The target was a bacterial L-fucose mutarotase: MRYALALDLVDDAQRIFDYEKAHEKIWPEVRDHLLSHGVTGMEIYRLGTRLFMVIEVDPAVYDAQAMAQASASNPVIVRWETLMWTYQVPTPWTPAGEKWVAMQRIFDLASQA

The starting binder was this nanobody, numbered sequentially rather than by an antibody scheme: DVQLVESGGGLVQAGGSLRLSCAASGFTVGKYIMYWGRQAPGKGREWVSGIAAFEDFAAYASSVKGRFTISRDNAKNTLYLQMNNLKPEDTALYYCAKAPQGLLSVLAGLGRGYWGQGTQVTVSS

The two are predicted to dock like this:
Amino acid sequence: MRYALALDLVDDAQRIFDYEKAHEKIWPEVRDHLLSHGVTGMEIYRLGTRLFMVIEVDPAVYDAQAMAQASASNPVIVRWETLMWTYQVPTPWTPAGEKWVAMQRIFDLASQA
Amino acid sequence: DVQLVESGGGLVQAGGSLRLSCAASGFTVGKYIMYWGRQAPGKGREWVSGIAAFEDFAAYASSVKGRFTISRDNAKNTLYLQMNNLKPEDTALYYCAKAPQGLLSVLAGLGRGYWGQGTQVTVSS
Repeated sequence: MRYALALDLVDDAQRIFDYEKAHEKIWPEVRDHLLSHGVTGMEIYRLGTRLFMVIEVDPAVYDAQAMAQASASNPVIVRWETLMWTYQVPTPWTPAGEKWVAMQRIFDLASQA
Repeated sequence: DVQLVESGGGLVQAGGSLRLSCAASGFTVGKYIMYWGRQAPGKGREWVSGIAAFEDFAAYASSVKGRFTISRDNAKNTLYLQMNNLKPEDTALYYCAKAPQGLLSVLAGLGRGYWGQGTQVTVSS
């Protein structure tokens, strides 16, 4: 199961550099949290200040509500998210108070007969 | 119930200072990412400054860096924004917010943040 999400970065060269540097080797607790909840793939792409994230999950393991609740109660994950907010900004289409926004899939070649 | 109540806004001349307060109830301010945003009439919301959970790491929009300082008092469960050297372009409704918690919480329908009604800041030239 795959999801696509969008987010922006603060338009500041040092902030962009630091964001990319932080993702060269993420904190082990963040990695372990993702893997233990069934995230089987995660890629983030950047073009200018726009980010595009693709996530793949194992539907037999992944439970979106369980993962979100576990994240919110884990201080190390909360600290990671606090750091990420210093680099990230909502897109023009992101609802107030939100960060990553899910993108709508408008085409799937596999659905073409 | 999560509640956020801002105060300390008002009319001030350019170059002046104000200190905004945000009294929080229903949660412990120090355990969550908190931020200040603002909205000028006819404009979208702008992120102004945020402060990390569990530590005093803070970040600022470039338009306010060096002039504004975010802080919190965990004993009073209150967030602050000290605004110095105010400019007419700082005129806006200022609100505090509790950021959404949890990695990928948007996929669970839990990506909602919470914010107060705001306090008006008006800077005259």

All structures and outcomes below came from computational prediction, and none was confirmed by experiment.

The first variant, F57L, came out behind the starting design in the prediction. In the binder's CDR2, F57 had rested against target T86, whereas with leucine the binder could not be placed reliably. The smaller side chain may have covered this helical surface less well.

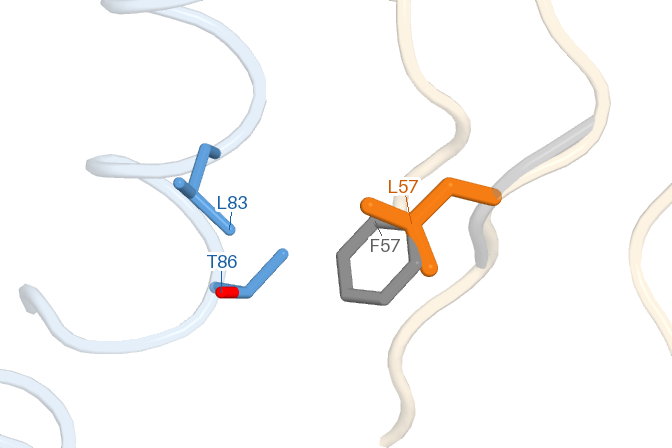
F57L overlaid on the earlier pose near target L83 and T86, with the old side chain gray, the new one orange and target residues blue. Each close-up shows one of several predicted models, with close polar atoms joined by dashes; only those that persist from model to model count as bonds in the text.

With E55D+L104F, predicted affinity increased, and this variant became the working design. In CDR2, E55 had only grazed target R79, but the shorter D55 formed a salt bridge with it. In CDR3, F104 kept the leucine's contacts with target I55 and M67 and added M42, M53 and W100, as a larger ring filling a hydrophobic pocket might. Binder P100 lost its contact with target G97. Either mutation, or both, could have supplied the gain.

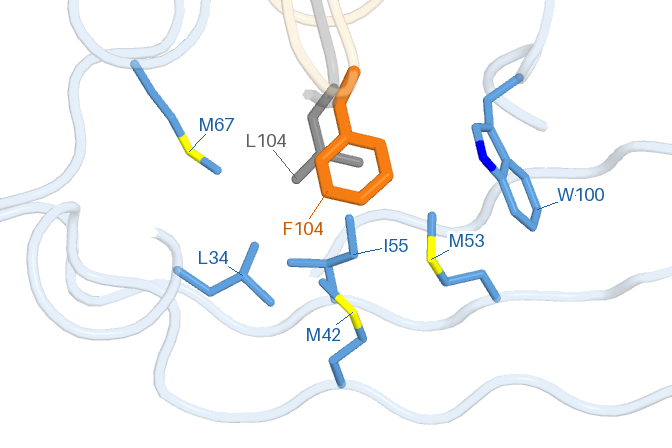
L104F among target L34, M42, M53, I55, M67 and W100.

Y35F+P100D was expected to reduce affinity and was dropped. Without its hydroxyl, CDR1 residue 35 moved from target W85 to G97. CDR3 residue 100 also left W85, forming a backbone hydrogen bond with G97. That bond perhaps failed to repay the packing lost on the tryptophan.

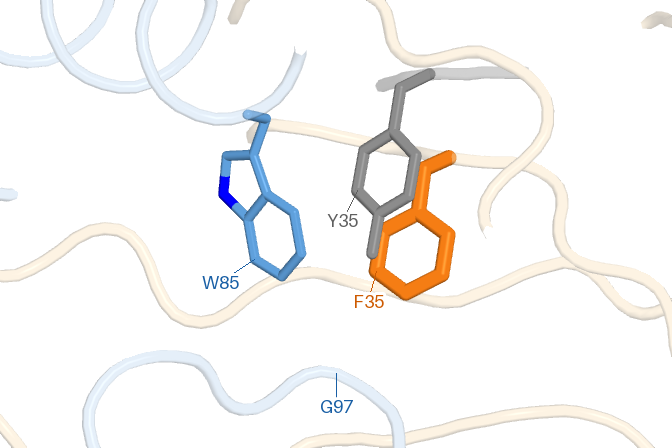
Y35F beside target W85 and G97.

Predicted affinity decreased sharply with D55Q+F57Y+V106L. In the working design, D55 paired with target R79, F57 lay against target R79 and T82, and V106 in CDR3 skimmed target L5, E98, W100 and A102. Neutral glutamine cannot make a salt bridge, but the variant gave no trustworthy structure, and the cause stayed unresolved.

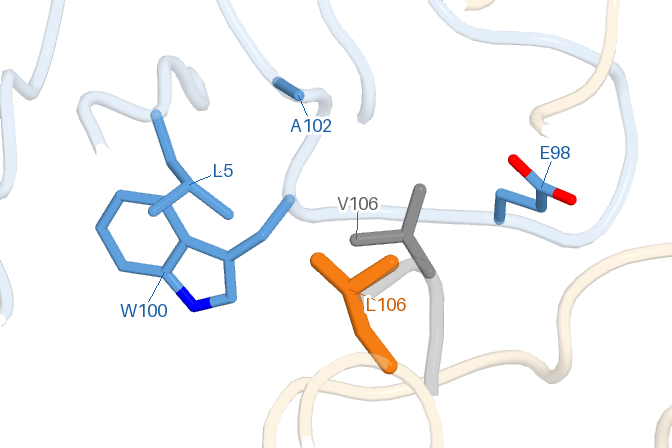
V106L near target L5, E98, W100 and A102.

The CDR3 pair P100M+R112M came out far behind in the prediction. M100 exchanged proline's packing on target W85 for a backbone hydrogen bond with G97. Binder R112 had hydrogen-bonded to the backbone of target A96, while M112 merely brushed E98. Despite some new packing elsewhere, binder L103 lost its backbone bond to target S71, and binder F104 lost target I55 and W100, suggesting a disturbance along the loop.

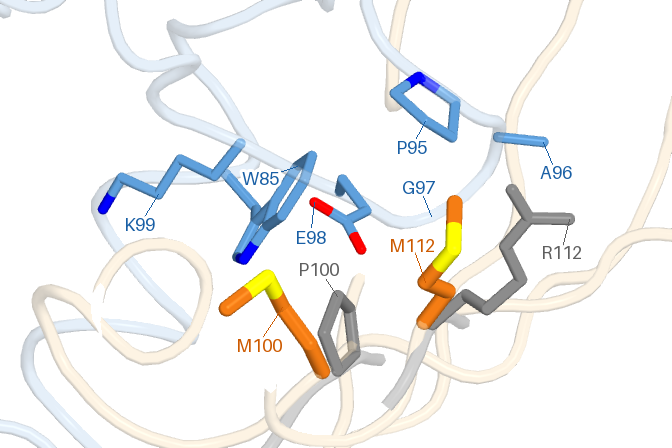
P100M+R112M with target W85 and the stretch from P95 to K99.

F104G caused a large decrease in predicted affinity. Glycine removed the ring that had nestled among target M42, M53, I55, M67 and W100, and no dependable binding arrangement emerged. This single mutation pointed to F104 as a hydrophobic anchor, although glycine's flexibility may also have unsettled CDR3.

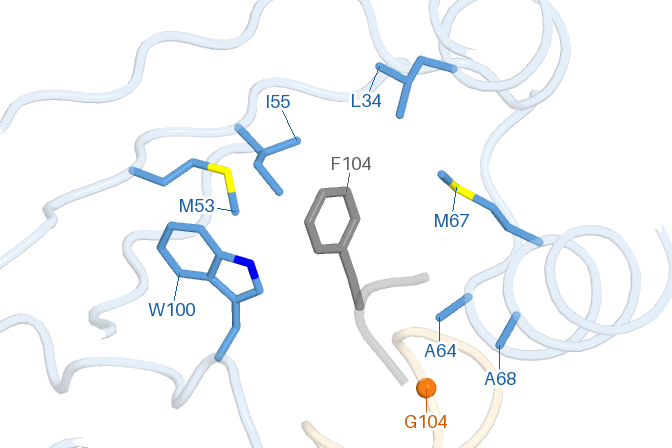
F104G overlaid on the earlier pose among target residues including M53, I55, M67 and W100.

D55E+L103R was expected to reduce affinity greatly. It altered both the binder's partner for target R79 and CDR3 residue L103, which had leaned on target I77 and E81 and bonded through its backbone to S71. The new complex was too uncertain to interpret. Since the starting design had accommodated E55, a charge at the partly nonpolar site of L103 was the likelier cause, though it was not tested alone.

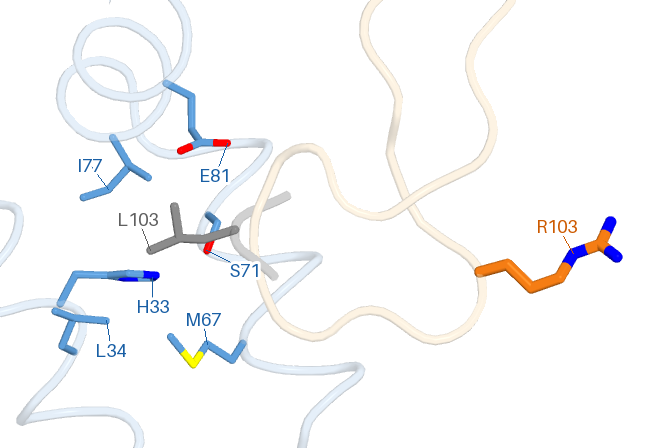
L103R overlaid on the earlier pose near target residues including S71, I77 and E81.

F57W+S105Y+V106Y came out ahead in the prediction and became the working design. W57 retained target R79 and T82 and extended to W27 and L83. In CDR3, S105 had scarcely reached target A68, whereas Y105 settled against M42, M53 and W100. Binder Y106 replaced valine's glancing contacts with packing on target Y3, L5 and A102. Binder F104 also gained target V30, H33 and L34, while some contacts elsewhere disappeared. The larger aromatics plausibly buried more nonpolar surface, but this variant could not apportion the credit.

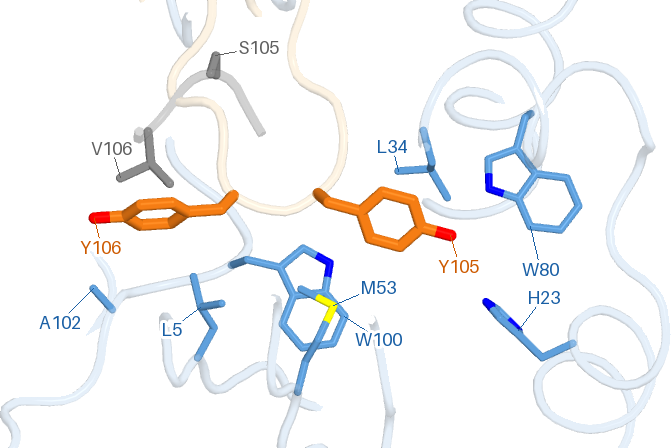
S105Y+V106Y near target L5, M53, W100 and A102, with the old binder overlaid on the new pose.

For L103Y+Y105Q+L107S, predicted affinity decreased steeply. Binder residue 103 moved from target W85 to L34 and M42. Binder Q105 gave up the tyrosine's hydrophobic partners for a faint contact with target A64, and S107 found no stable partner where leucine had met target M67. The whole binder shifted, and its Y35 lost a hydrogen bond to the backbone of target E81. Making CDR3 more polar probably contributed.

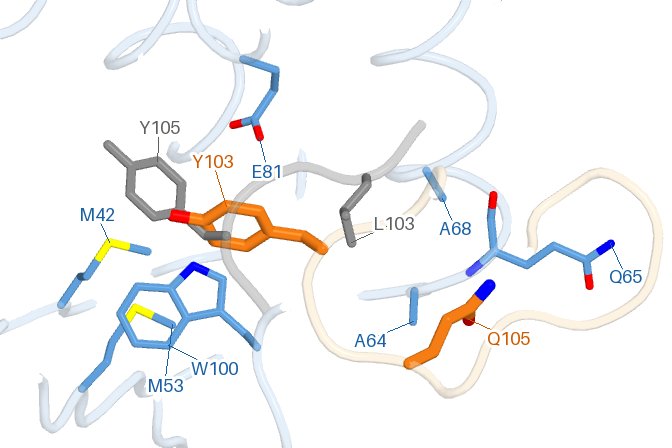
Y105Q+L103Y near target M42, M53, A64 and W100, with the old binder overlaid on the new pose.

The reversion Y105S fell behind in the prediction. Serine only skimmed target A68, abandoning the tyrosine's contacts with M42, M53 and W100. Binder F104 rearranged too, gaining target M42 and I55 but losing V30, H33 and I77. This isolated a benefit from Y105, possibly through both its own packing and the positioning of its neighbor.

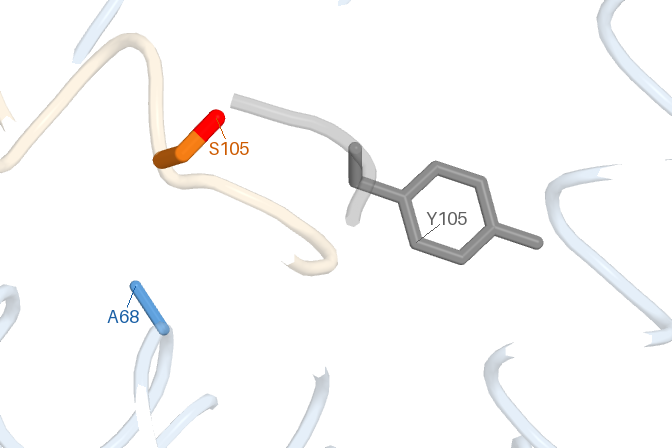
Y105S beside target A68, with the old binder overlaid on the new pose.

W57D brought a large decrease in predicted affinity. The indole had spread across target W27, R79, T82 and L83, and with aspartate the binder's placement became uncertain. A negative charge might look attractive near R79, but this patch appeared to favor broad nonpolar coverage.

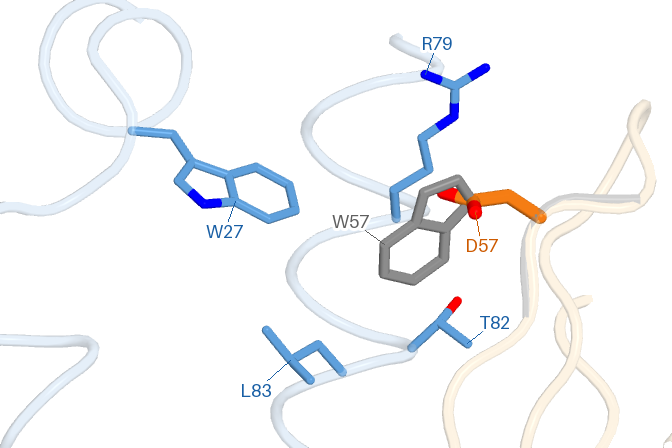
W57D overlaid on the earlier pose beside target W27, R79, T82 and L83.

The double reversion W57F+Y105S was expected to reduce affinity. F57 held target R79 and T82 but no longer reached W27 or L83, and S105 made only marginal contact with target E98. Several earlier contacts returned, including the backbone bond from binder L103 to target S71, without making up the difference. Because Y105S was unfavorable alone, the cost of W57F remained unclear.

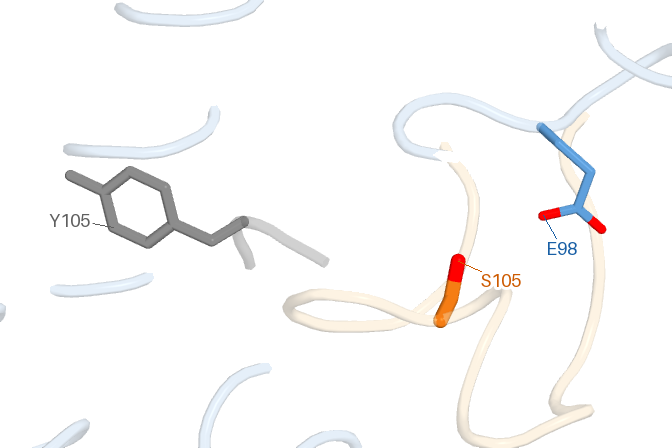
Y105S beside target E98, with the old binder overlaid on the new pose.

L110D was expected to enhance affinity and was carried into the working design. In CDR3, L110 had rested on target A68 and Q69, yet D110 had no consistent target partner, so its own contacts did not explain the gain. The binder shifted: its P100 gained target G97 and E98, its Q101 regained target A72, and its F104 left target V30, H33 and I77. Aspartate's preference for water may have let the loop settle differently.

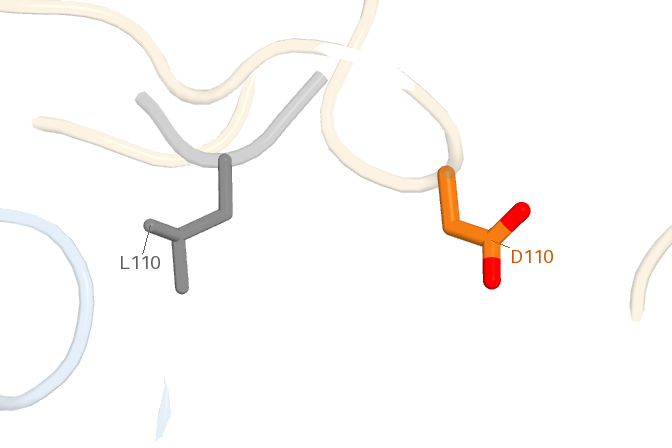
L110D with the old binder overlaid on the new pose and no target residue near enough to draw.

P100F came out far behind in the prediction. Proline had fitted against target W85, G97 and E98, whereas phenylalanine lay against K99. Binder Y35 traded its hydrogen bond with target W85 for one with the T82 backbone, and binder L103 lost target S71 and I77. Like aspartate and methionine before it, phenylalanine failed to keep the W85 contact, suggesting that proline's compact, rigid ring suited this site.

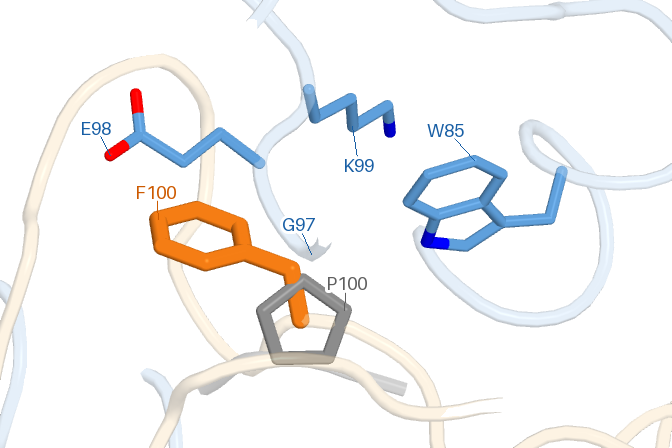
P100F among target W85, G97, E98 and K99.

With W57F+P100G, predicted affinity decreased greatly. The mutations shrank the ring covering target W27, R79, T82 and L83 and removed the one beside target W85, G97 and E98. No reliable complex was obtained. A loss of loop rigidity would fit the other results at binder position 100, but the two effects could not be separated.

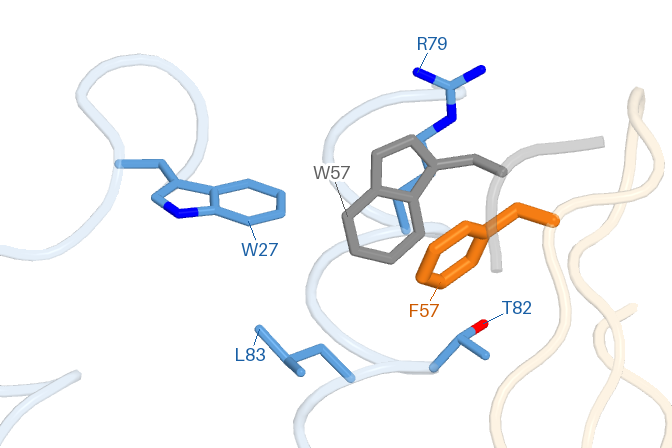
W57F beside target W27, R79, T82 and L83.

L107S on its own was expected to reduce affinity substantially. In the working design, L107 lay against target A68 and Q69, the surface previously covered by binder L110. Serine hardly reached A68, while binder L103 lost its packing on target S71 and binder Y106 its packing on target W100. The leucine seemed to brace CDR3 against this helix.

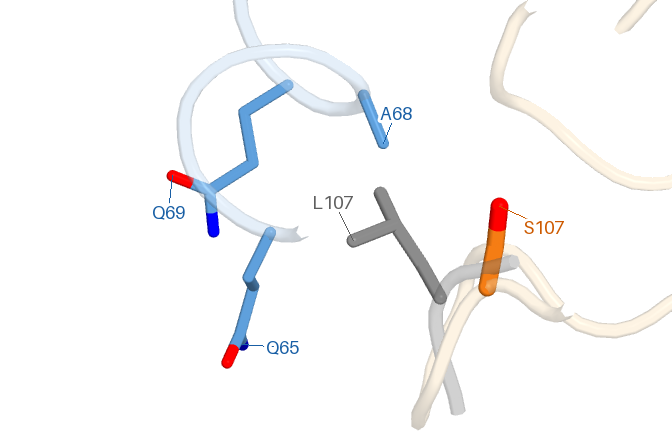
L107S near target Q65, A68 and Q69.

The best design overall carried E55D+F57W+L104F+S105Y+V106Y+L110D and came out far ahead of the start in the prediction: DVQLVESGGGLVQAGGSLRLSCAASGFTVGKYIMYWGRQAPGKGREWVSGIAAFDDWAAYASSVKGRFTISRDNAKNTLYLQMNNLKPEDTALYYCAKAPQGLFYYLAGDGRGYWGQGTQVTVSS

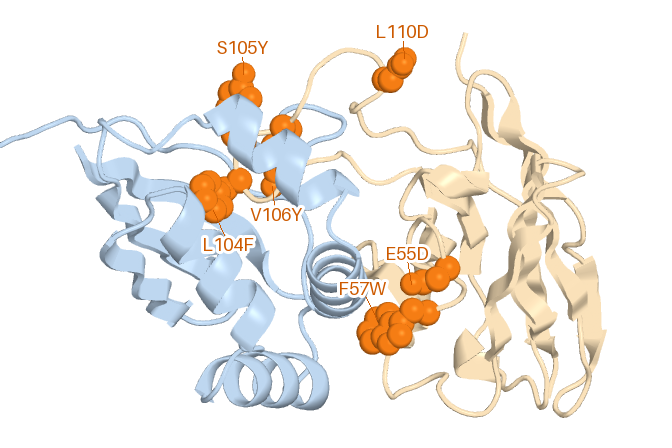
The whole final complex, with the target pale blue, the binder pale orange and side chains that differ from the start as orange spheres.

Taken together, the predictions favored a binder with large hydrophobic side chains in the middle of CDR3. In the confidently modelled final interface, F104 sat among target L34, M42, M53, I55, Y62, M67 and W100. Binder Y105 had moved to target A64 and Q65, and binder L107 covered target A68 and Q69. Single mutations supported bulk at all three positions, although Y105 was tested before that move. They also supported proline at binder position 100, against target W85, and a broad aromatic at 57, where tryptophan spanned target W27, R79, T82 and L83.

Other preferences rested on combined mutations and were less certain. These were binder D55 for the salt bridge to target R79, Y35 for hydrogen bonds to target E81 and W85, L103 against target I77, Y106 along target E98 to W100, and R112 for the backbone of target A96.

The predictions disfavored glycine at binder position 104, serine at 105 or 107, leucine or aspartate at 57, and every variant that replaced P100. Hydrophobic bulk was not favored everywhere, however: at position 110, an aspartate with no lasting target contact came out ahead of a leucine that touched the target.